Engineer: The target is the medium/long-chain acyl-CoA thioesterase YigI from Burkholderiales.

Target sequence: MSAEFTPDEAVSVMALSMPGCVRGLGITVDELGEGRASLRMPANEMSCREGEIFAGQALATLADTAMCFAVWSDGRGRRPIATVDLHVTFLRGGGKEDLLAHAEVIRSGKTLAFCRVSMVLAHSGKEIATAVATFSLPA

Starting nanobody sequence: EVQLVESGGGLVQPGRSLTLSCAASGFTFSNINMGWYRQAPGKQRELVAAIRGDTTTYADSVKGRFTISRDNAKNSIYLQMNSLRPEDTALYYCAADDSLEAKTYWGQGTQVTVSS

Modelled complex:
Amino acid sequence: MSAEFTPDEAVSVMALSMPGCVRGLGITVDELGEGRASLRMPANEMSCREGEIFAGQALATLADTAMCFAVWSDGRGRRPIATVDLHVTFLRGGGKEDLLAHAEVIRSGKTLAFCRVSMVLAHSGKEIATAVATFSLPA
Amino acid sequence: EVQLVESGGGLVQPGRSLTLSCAASGFTFSNINMGWYRQAPGKQRELVAAIRGDTTTYADSVKGRFTISRDNAKNSIYLQMNSLRPEDTALYYCAADDSLEAKTYWGQGTQVTVSS
């Protein structure tokens, strides 16, 4: 039986496994499954630059984390994967409300997974950034 | 085989204290991140406290009342629970995360019931 990446495991990973720079952002998990992950990042001193605008570093971090969780949600569960590349496009500035990252696996093969993520402001619905990434999968 | 064994749960009156213990075996300890989680009936499992090296983190609902600690010589973590409230009633789980194997280990849980 394959181990499914569950909400309980996601909470554990966020609290126990993620480095301080990720944990400090206050990211929570809204939905997981079917090769998708929806994560939420609050606007606060850790995630924002002057003017309460989400910092590019926080956006890149959220993107990578969300797509990683999407890979783990592809039916094969959590396993040691690694980011091969990450390309973030910063579309516009935004802040002062939670940011939602909606990540999905585009294709998950035996050795590589390809993902995308849209990052949208939770209330206004404005997309402030998007990203794509490739992950190496274990044999 | 990795094992986590919780102990110290029980029935206590509001305002009293309990200490939970979690003994770990089956992996190399000193740098393993560990924590306490709880699940009340009908609710999702939630983080209570985590310890990563010398760094501790607490859920807002328990800050100032609960303290996590680690004894590497005994391969154990502890949760000191003071000023217990009825809403602390839950099954308490010990967890350990092995980042190398990308796997979380859970204990079987110990019941804490806070009631008059």
């Amino acid at each position: 039986m394959s181990a499914e990446f569950t909400p309980d495991e996601a909470v554990s990973v966020m609290a126990l496994s993620m480095p301080g720079c990720v944990r400090g952002l206050g990211i929570t998990v809204d939905e997981l499954g079917e090769g998708r992950a929806s994560l939420r990042m609050p606007a606060n001193e850790m995630s924002c630059r002057e003017g309460e605008i989400f910092a590019g570093q926080a956006l890149a971090t959220l993107a990578d984390t969300a797509m990683c969780f999407a890979v783990w949600s592809d039916g094969r569960g959590r396993r040691p994967i690694a980011t091969v590349d990450l390309h973030v496009t910063f579309l516009r500035g935004g802040g002062k409300e939670d940011l939602l990252a909606h990540a999905e696996v585009i294709r998950s093969g035996k050795t590589l997974a390809f993902c995308r993520v849209s990052m949208v402001l939770a209330h206004s619905g404005k997309e402030i950034a998007t990203a794509v990434a490739t992950f190496s999968l274990p044999a | 085989e990795v094992q986590l064994v919780e102990s110290g749960g029980g029935l206590v009156q509001p305002g009293r204290s309990l200490t939970l213990s979690c003994a770990a075996s089956g992996f190399t300890f000193s740098n393993i991140n560990m924590g306490w989680y709880r699940q009340a009936p009908g609710k999702q499992r939630e983080l209570v406290a985590a310890i990563r090296g010398d760094t501790t983190t607490y859920a807002d609902s328990v800050k100032g009342r609960f303290t996590i600690s680690r004894d590497n010589a005994k391969n154990s973590i502890y949760l000191q629970m003071n000023s217990l409230r009825p809403e602390d009633t839950a099954l308490y789980y010990c967890a350990a995360d092995d980042s190398l194997e990308a796997k979380t280990y859970w204990g079987q849980g110990t019941q804490v019931t806070v009631s008059s």

Analyst: All the structures and binding effects here are computed predictions, not measurements.

Engineer: Numbering sequentially along each chain, the first candidate is G35L in CDR1, where glycine only grazes target L16. Does it favour or disfavour binding?

Analyst: It disfavours predicted binding, so the starting design remains the parent. No reliable bound arrangement emerges, possibly because leucine needs room that glycine leaves for the target helix.

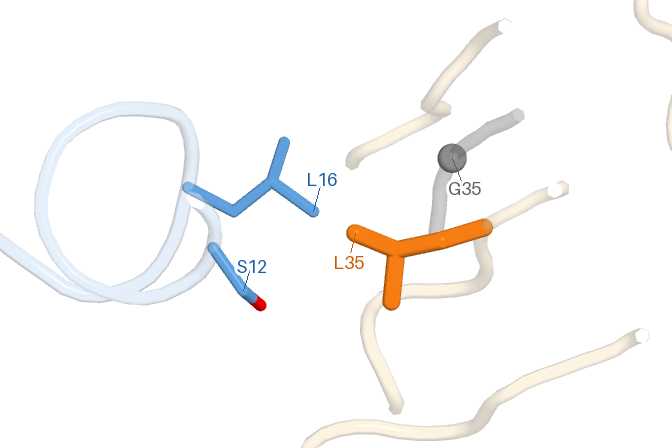
G35L near target S12 and L16, with the old side chain gray, the new one orange and target residues blue. Throughout, dashed lines are the polar contacts of just the one model drawn; the discussion ignores those that don't recur across predictions.

Engineer: In CDR2, R52 rests against target L16 and the like-charged R23. In CDR3, T104 packs against target S12 and hydrogen-bonds to it and R78. Does R52V+T104S weaken the interaction?

Analyst: No, the modelled interaction tightens, and this becomes the parent. V52 keeps the packing without the charge, which plausibly relieves repulsion. S104 keeps the hydrogen bonds and now packs against target E9. This candidate alone cannot divide the credit.

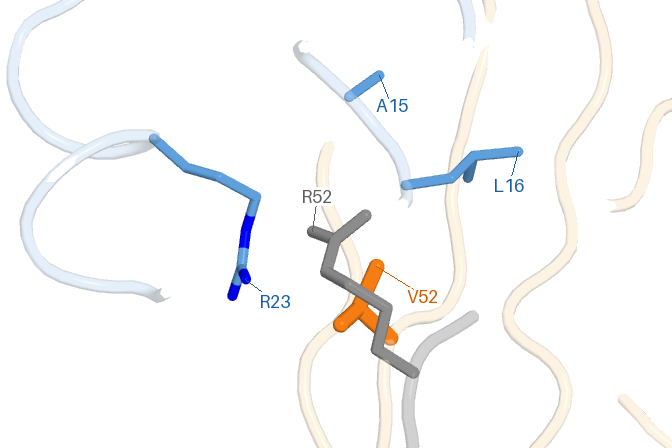
R52V with target A15, L16 and R23.

Engineer: How is binding affected by S104L, replacing the serine that bonds to target S12 and R78?

Analyst: Negatively, in the prediction. Leucine touches target E9 and S12, but the hydrogen bonds go, which probably explains the loss. Framework Y37 and R45 also lose their respective contacts with target V11 and D8.

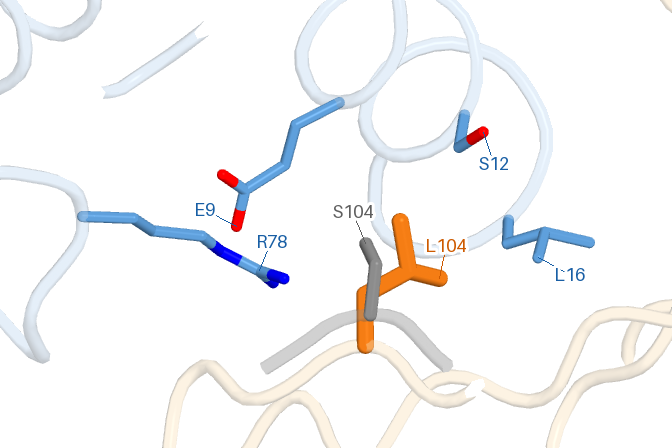
S104L with target E9, S12, L16 and R78.

Engineer: K103Y+S104N changes that same serine and a lysine that brushes target E9 and R78. What happens to predicted affinity?

Analyst: It falls. Y103 hardly reaches target R78, while N104 lies against target E9 without serine's hydrogen bonds. Being polar may not be enough at 104, though the tyrosine could share the blame.

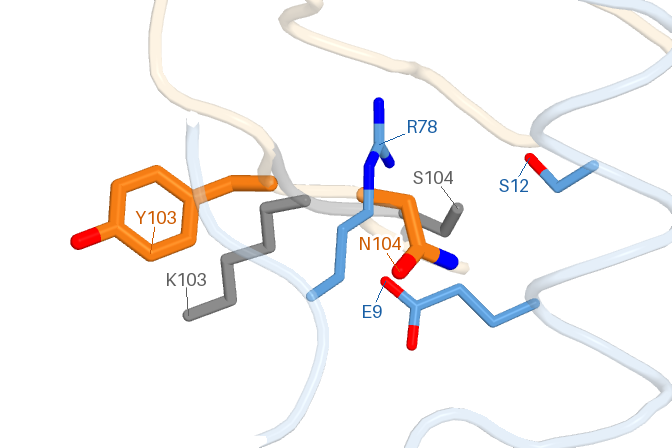
K103Y+S104N with target E9, S12 and R78.

Engineer: S104T restores threonine where serine touches target E9 and bonds to S12 and R78. Should I expect binding to stay intact or change?

Analyst: Expect a change for the worse. Threonine keeps the hydrogen bonds but packs against target S12 instead of E9, so its extra methyl may fit less comfortably. This isolates a benefit of serine with V52 present, and the parent keeps it.

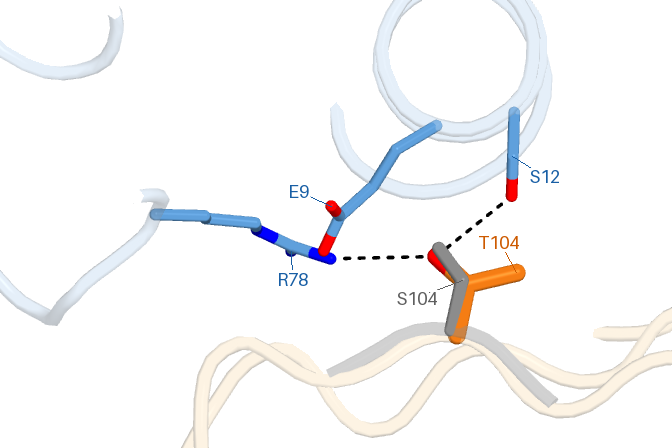
S104T with target E9, S12 and R78.

Engineer: The parent's V52 sits against target L16 and R23. Does V52N favour or disfavour binding?

Analyst: It disfavours computed binding. Asparagine trades that packing for a hydrogen bond to the backbone of target L16, and binder R45 stops packing against target D8. Nonpolar contact seems worth more here than the new bond.

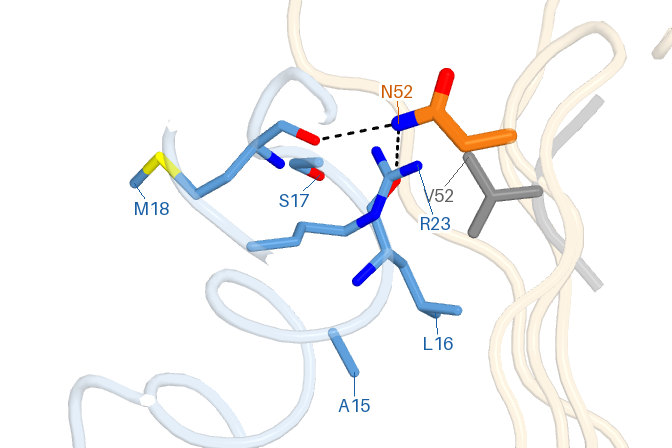
V52N with target A15, L16, S17, M18 and R23.

Engineer: Binder G35 and L100 make only glancing contact with target L16 and P80, respectively. Does G35L+L100I weaken the interaction?

Analyst: Yes, the predicted interaction weakens greatly, and the binder has no dependable placement. Crowding at 35 is a likely cause, given G35L alone, but the effect of L100I cannot be separated.

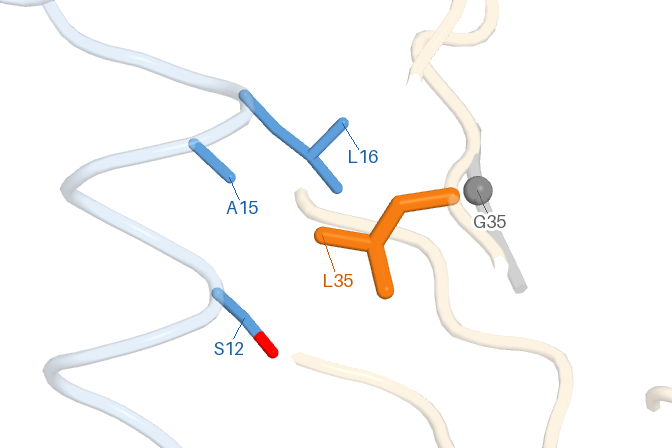
G35L with target S12, A15 and L16.

Engineer: A102 in CDR3 lies against the target loop at R78, R79 and P80. How is binding affected by A102L?

Analyst: Very positively, by prediction, and this is the new parent. Leucine meets the same residues. Its larger side chain probably covers more of the proline ring and the nonpolar stretches of the arginines, which offer packing surface despite their charged tips.

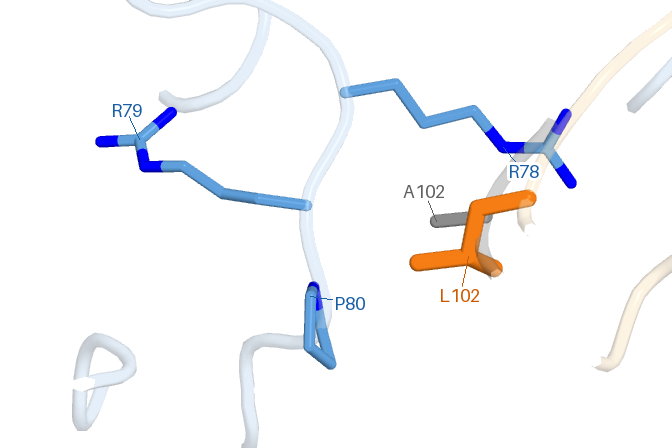
A102L with target R78, R79 and P80.

Engineer: N33 in CDR1 packs against target L16 and hydrogen-bonds to its backbone, while binder K103 skims target E9 and R78. Describe the change in predicted affinity from N33I+K103E.

Analyst: It falls sharply, leaving no convincing complex. Isoleucine's side chain cannot make the backbone bond, and glutamate may be repelled by target E9. Either or both could be responsible.

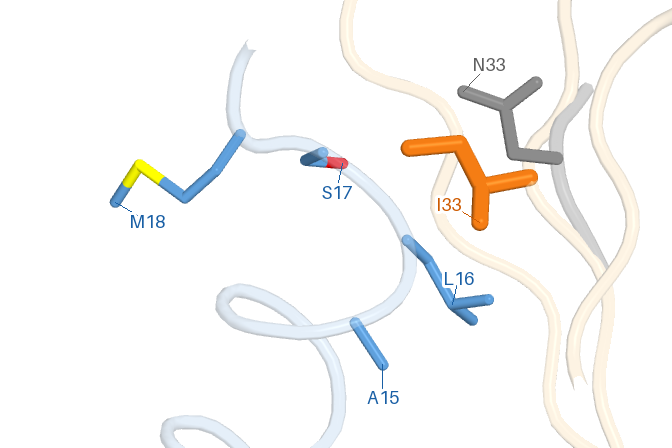
N33I, laid onto the parent's pose, with target A15, L16, S17 and M18.

Engineer: S99 in CDR3 only brushes target S17 and R78. Should I expect S99A to leave binding intact or change it?

Analyst: Expect it to stay essentially intact. Alanine makes the same marginal contacts, suggesting the hydroxyl contributes little. With no clear gain, the parent keeps serine.

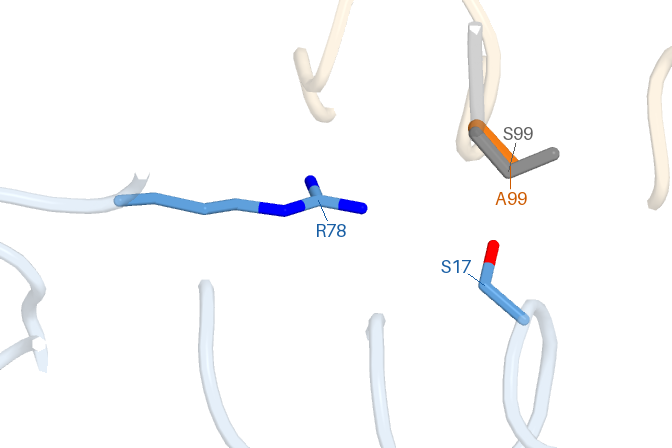
S99A with target S17 and R78.

Engineer: I32 in CDR1 has no persistent target contact, and D98 in CDR3 just grazes target R78. Does I32Y+D98S favour or disfavour binding?

Analyst: It favours predicted binding, and both edits carry forward. Y32 also lacks lasting contact, but S98 makes a backbone hydrogen bond with target R78. Neighbouring binder D97 gains a hydrogen bond to target S12 and packing against S12 and V13. CDR3 may settle more closely onto the helix, though neither edit is isolated.

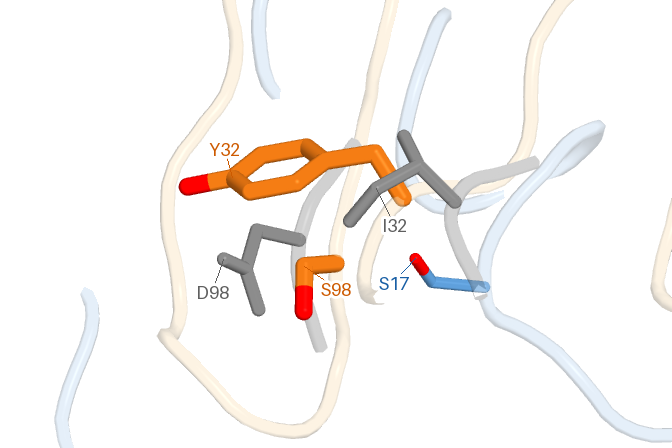
I32Y+D98S with target S17.

Engineer: Does A96I+S98Y weaken the interaction? Binder A96 scarcely meets target L16, and S98 has that backbone bond with target R78.

Analyst: Yes, the modelled interaction is much weaker. I96 only skims target S12 and L16, and Y98 has no stable contact. Binder D97 loses target S12 and sits near the like-charged E9, while binder V52 loses target L16. The added bulk may displace CDR3.

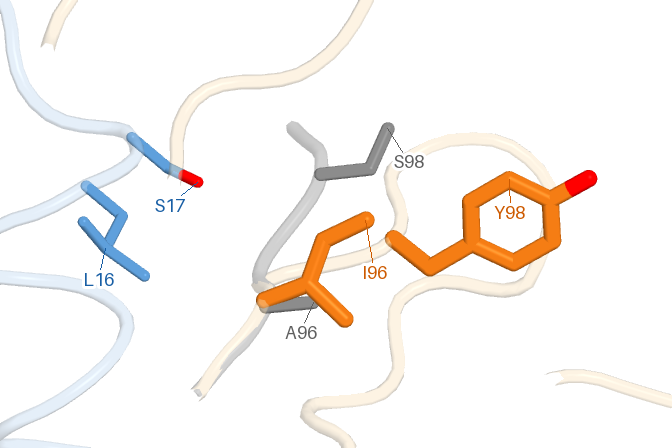
A96I+S98Y with target L16 and S17.

Engineer: Binder V52 packs against target L16 and R23. Binder D97 hydrogen-bonds to target S12 and S17, touches S12, V13 and L16, and forms a salt bridge with R78. How is binding affected by V52A+D97L?

Analyst: Very negatively, as computed, with no trustworthy bound pose. Leucine cannot replace aspartate's polar links to both helix and loop, which is a plausible cause. Alanine also offers less packing at 52, so the loss cannot be assigned to D97L alone.

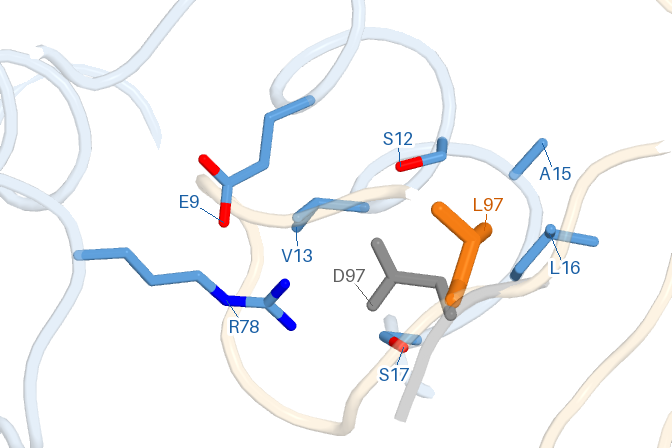
D97L, laid onto the parent's pose, with target E9, S12, V13, A15, L16, S17 and R78.

Engineer: Binder M34 and A96 each touch target L16 only lightly. How does predicted affinity change with M34F+A96Y?

Analyst: It falls. Neither ring makes substantial target contact. Binder D97 again loses target S12 and lies near E9, and binder Y37 loses a hydrogen bond to the backbone of target V11. New framework packing, Y37 on target S12 and R45 on target D8, apparently cannot compensate. Both candidates with bulk at 96 disturb D97 similarly, though each carries another edit.

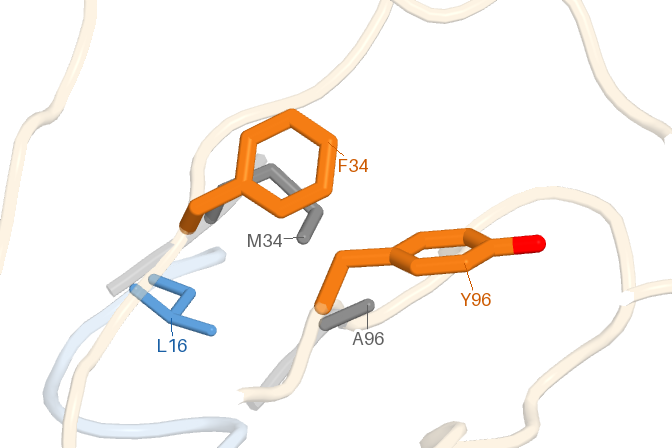
M34F+A96Y with target L16.

Engineer: Binder N33 holds the backbone of target L16, and L102 covers target R78, R79 and P80. Should I expect N33W+L102Y to preserve binding or change it?

Analyst: Expect a large change for the worse. The complex no longer has a well-defined arrangement. Tryptophan may disrupt the backbone bond, or tyrosine may fit the loop poorly, but the contacts cannot say which.

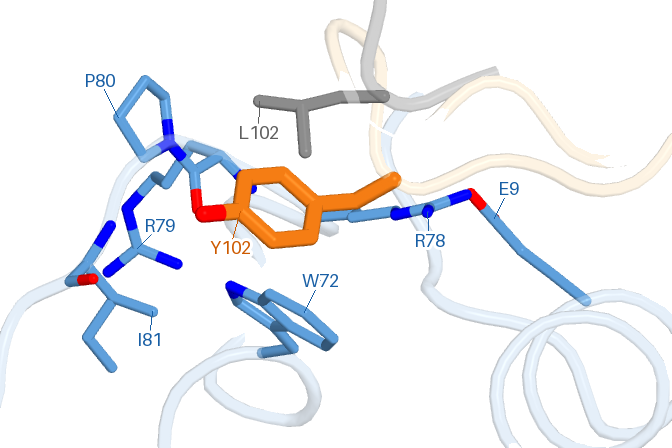
L102Y, laid onto the parent's pose, with target E9, W72, R78, R79, P80 and I81.

Engineer: V52N+L102A replaces the valine against target L16 and R23 and the leucine against the target loop. Does it favour or disfavour binding?

Analyst: It strongly disfavours predicted binding. N52 again swaps packing for a bond to the backbone of target L16, and A102 reaches target R78 and R79 but not P80. Binder N33 and D97 gain hydrogen bonds to target S17, while binder S99 loses its backbone bond there, and D97 and S104 lose their bonds to target S12. Reduced nonpolar packing is a likely cause, consistent with the single edits at both positions.

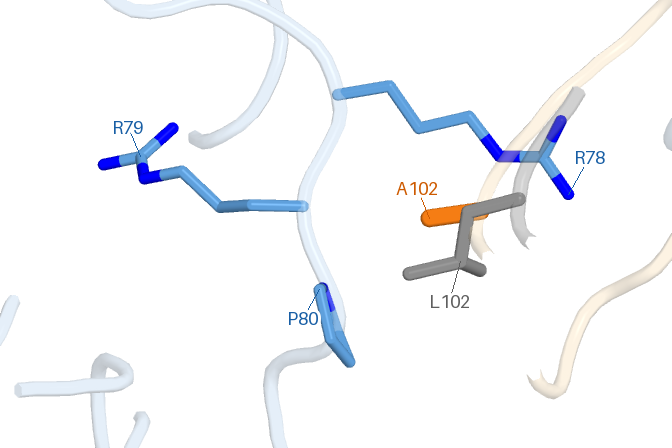
L102A with target R78, R79 and P80.

Engineer: Which design is best overall?

Analyst: The one carrying I32Y+R52V+D98S+A102L+T104S. Its predicted binding is far better than the starting design's, and its interface is modelled with confidence.

Final sequence: EVQLVESGGGLVQPGRSLTLSCAASGFTFSNYNMGWYRQAPGKQRELVAAIVGDTTTYADSVKGRFTISRDNAKNSIYLQMNSLRPEDTALYYCAADSSLELKSYWGQGTQVTVSS

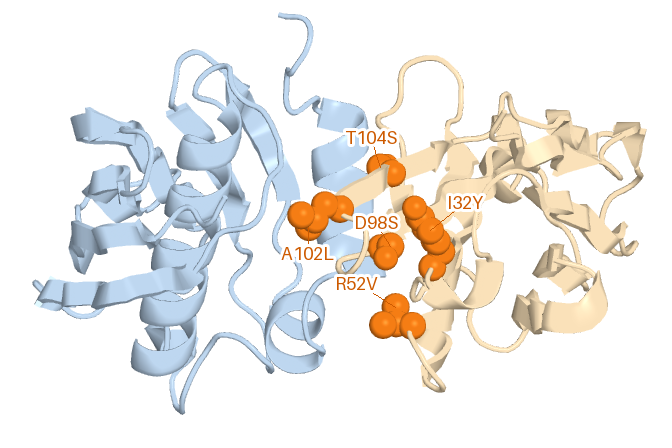
The whole final complex, with the target pale blue, the binder pale orange and side chains that differ from the start as orange spheres.

Engineer: What does this target want from a binder?

Analyst: The predictions favour a compact polar centre with nonpolar packing on either side. Binder D97 links target S12 and S17 to R78, binder N33 holds the backbone of target L16, and serine at 104 bonds to target S12, outperforming threonine and leucine. Leucine at 102, against the target's R78 to P80 loop, gives the clearest single gain, and valine at 52 suits target L16 and R23 better than asparagine does.

Binder S98 and S99 add backbone hydrogen bonds. The framework also takes part, although no edit tests it: Y37, L47 and W106 line the target helix, and R45 pairs with target D8.

The predictions argue against leucine at 35 and against enlarging 104. Less certainly, since those edits come in pairs, they also discourage bulk at 96 and replacing N33 or D97 with hydrophobic side chains.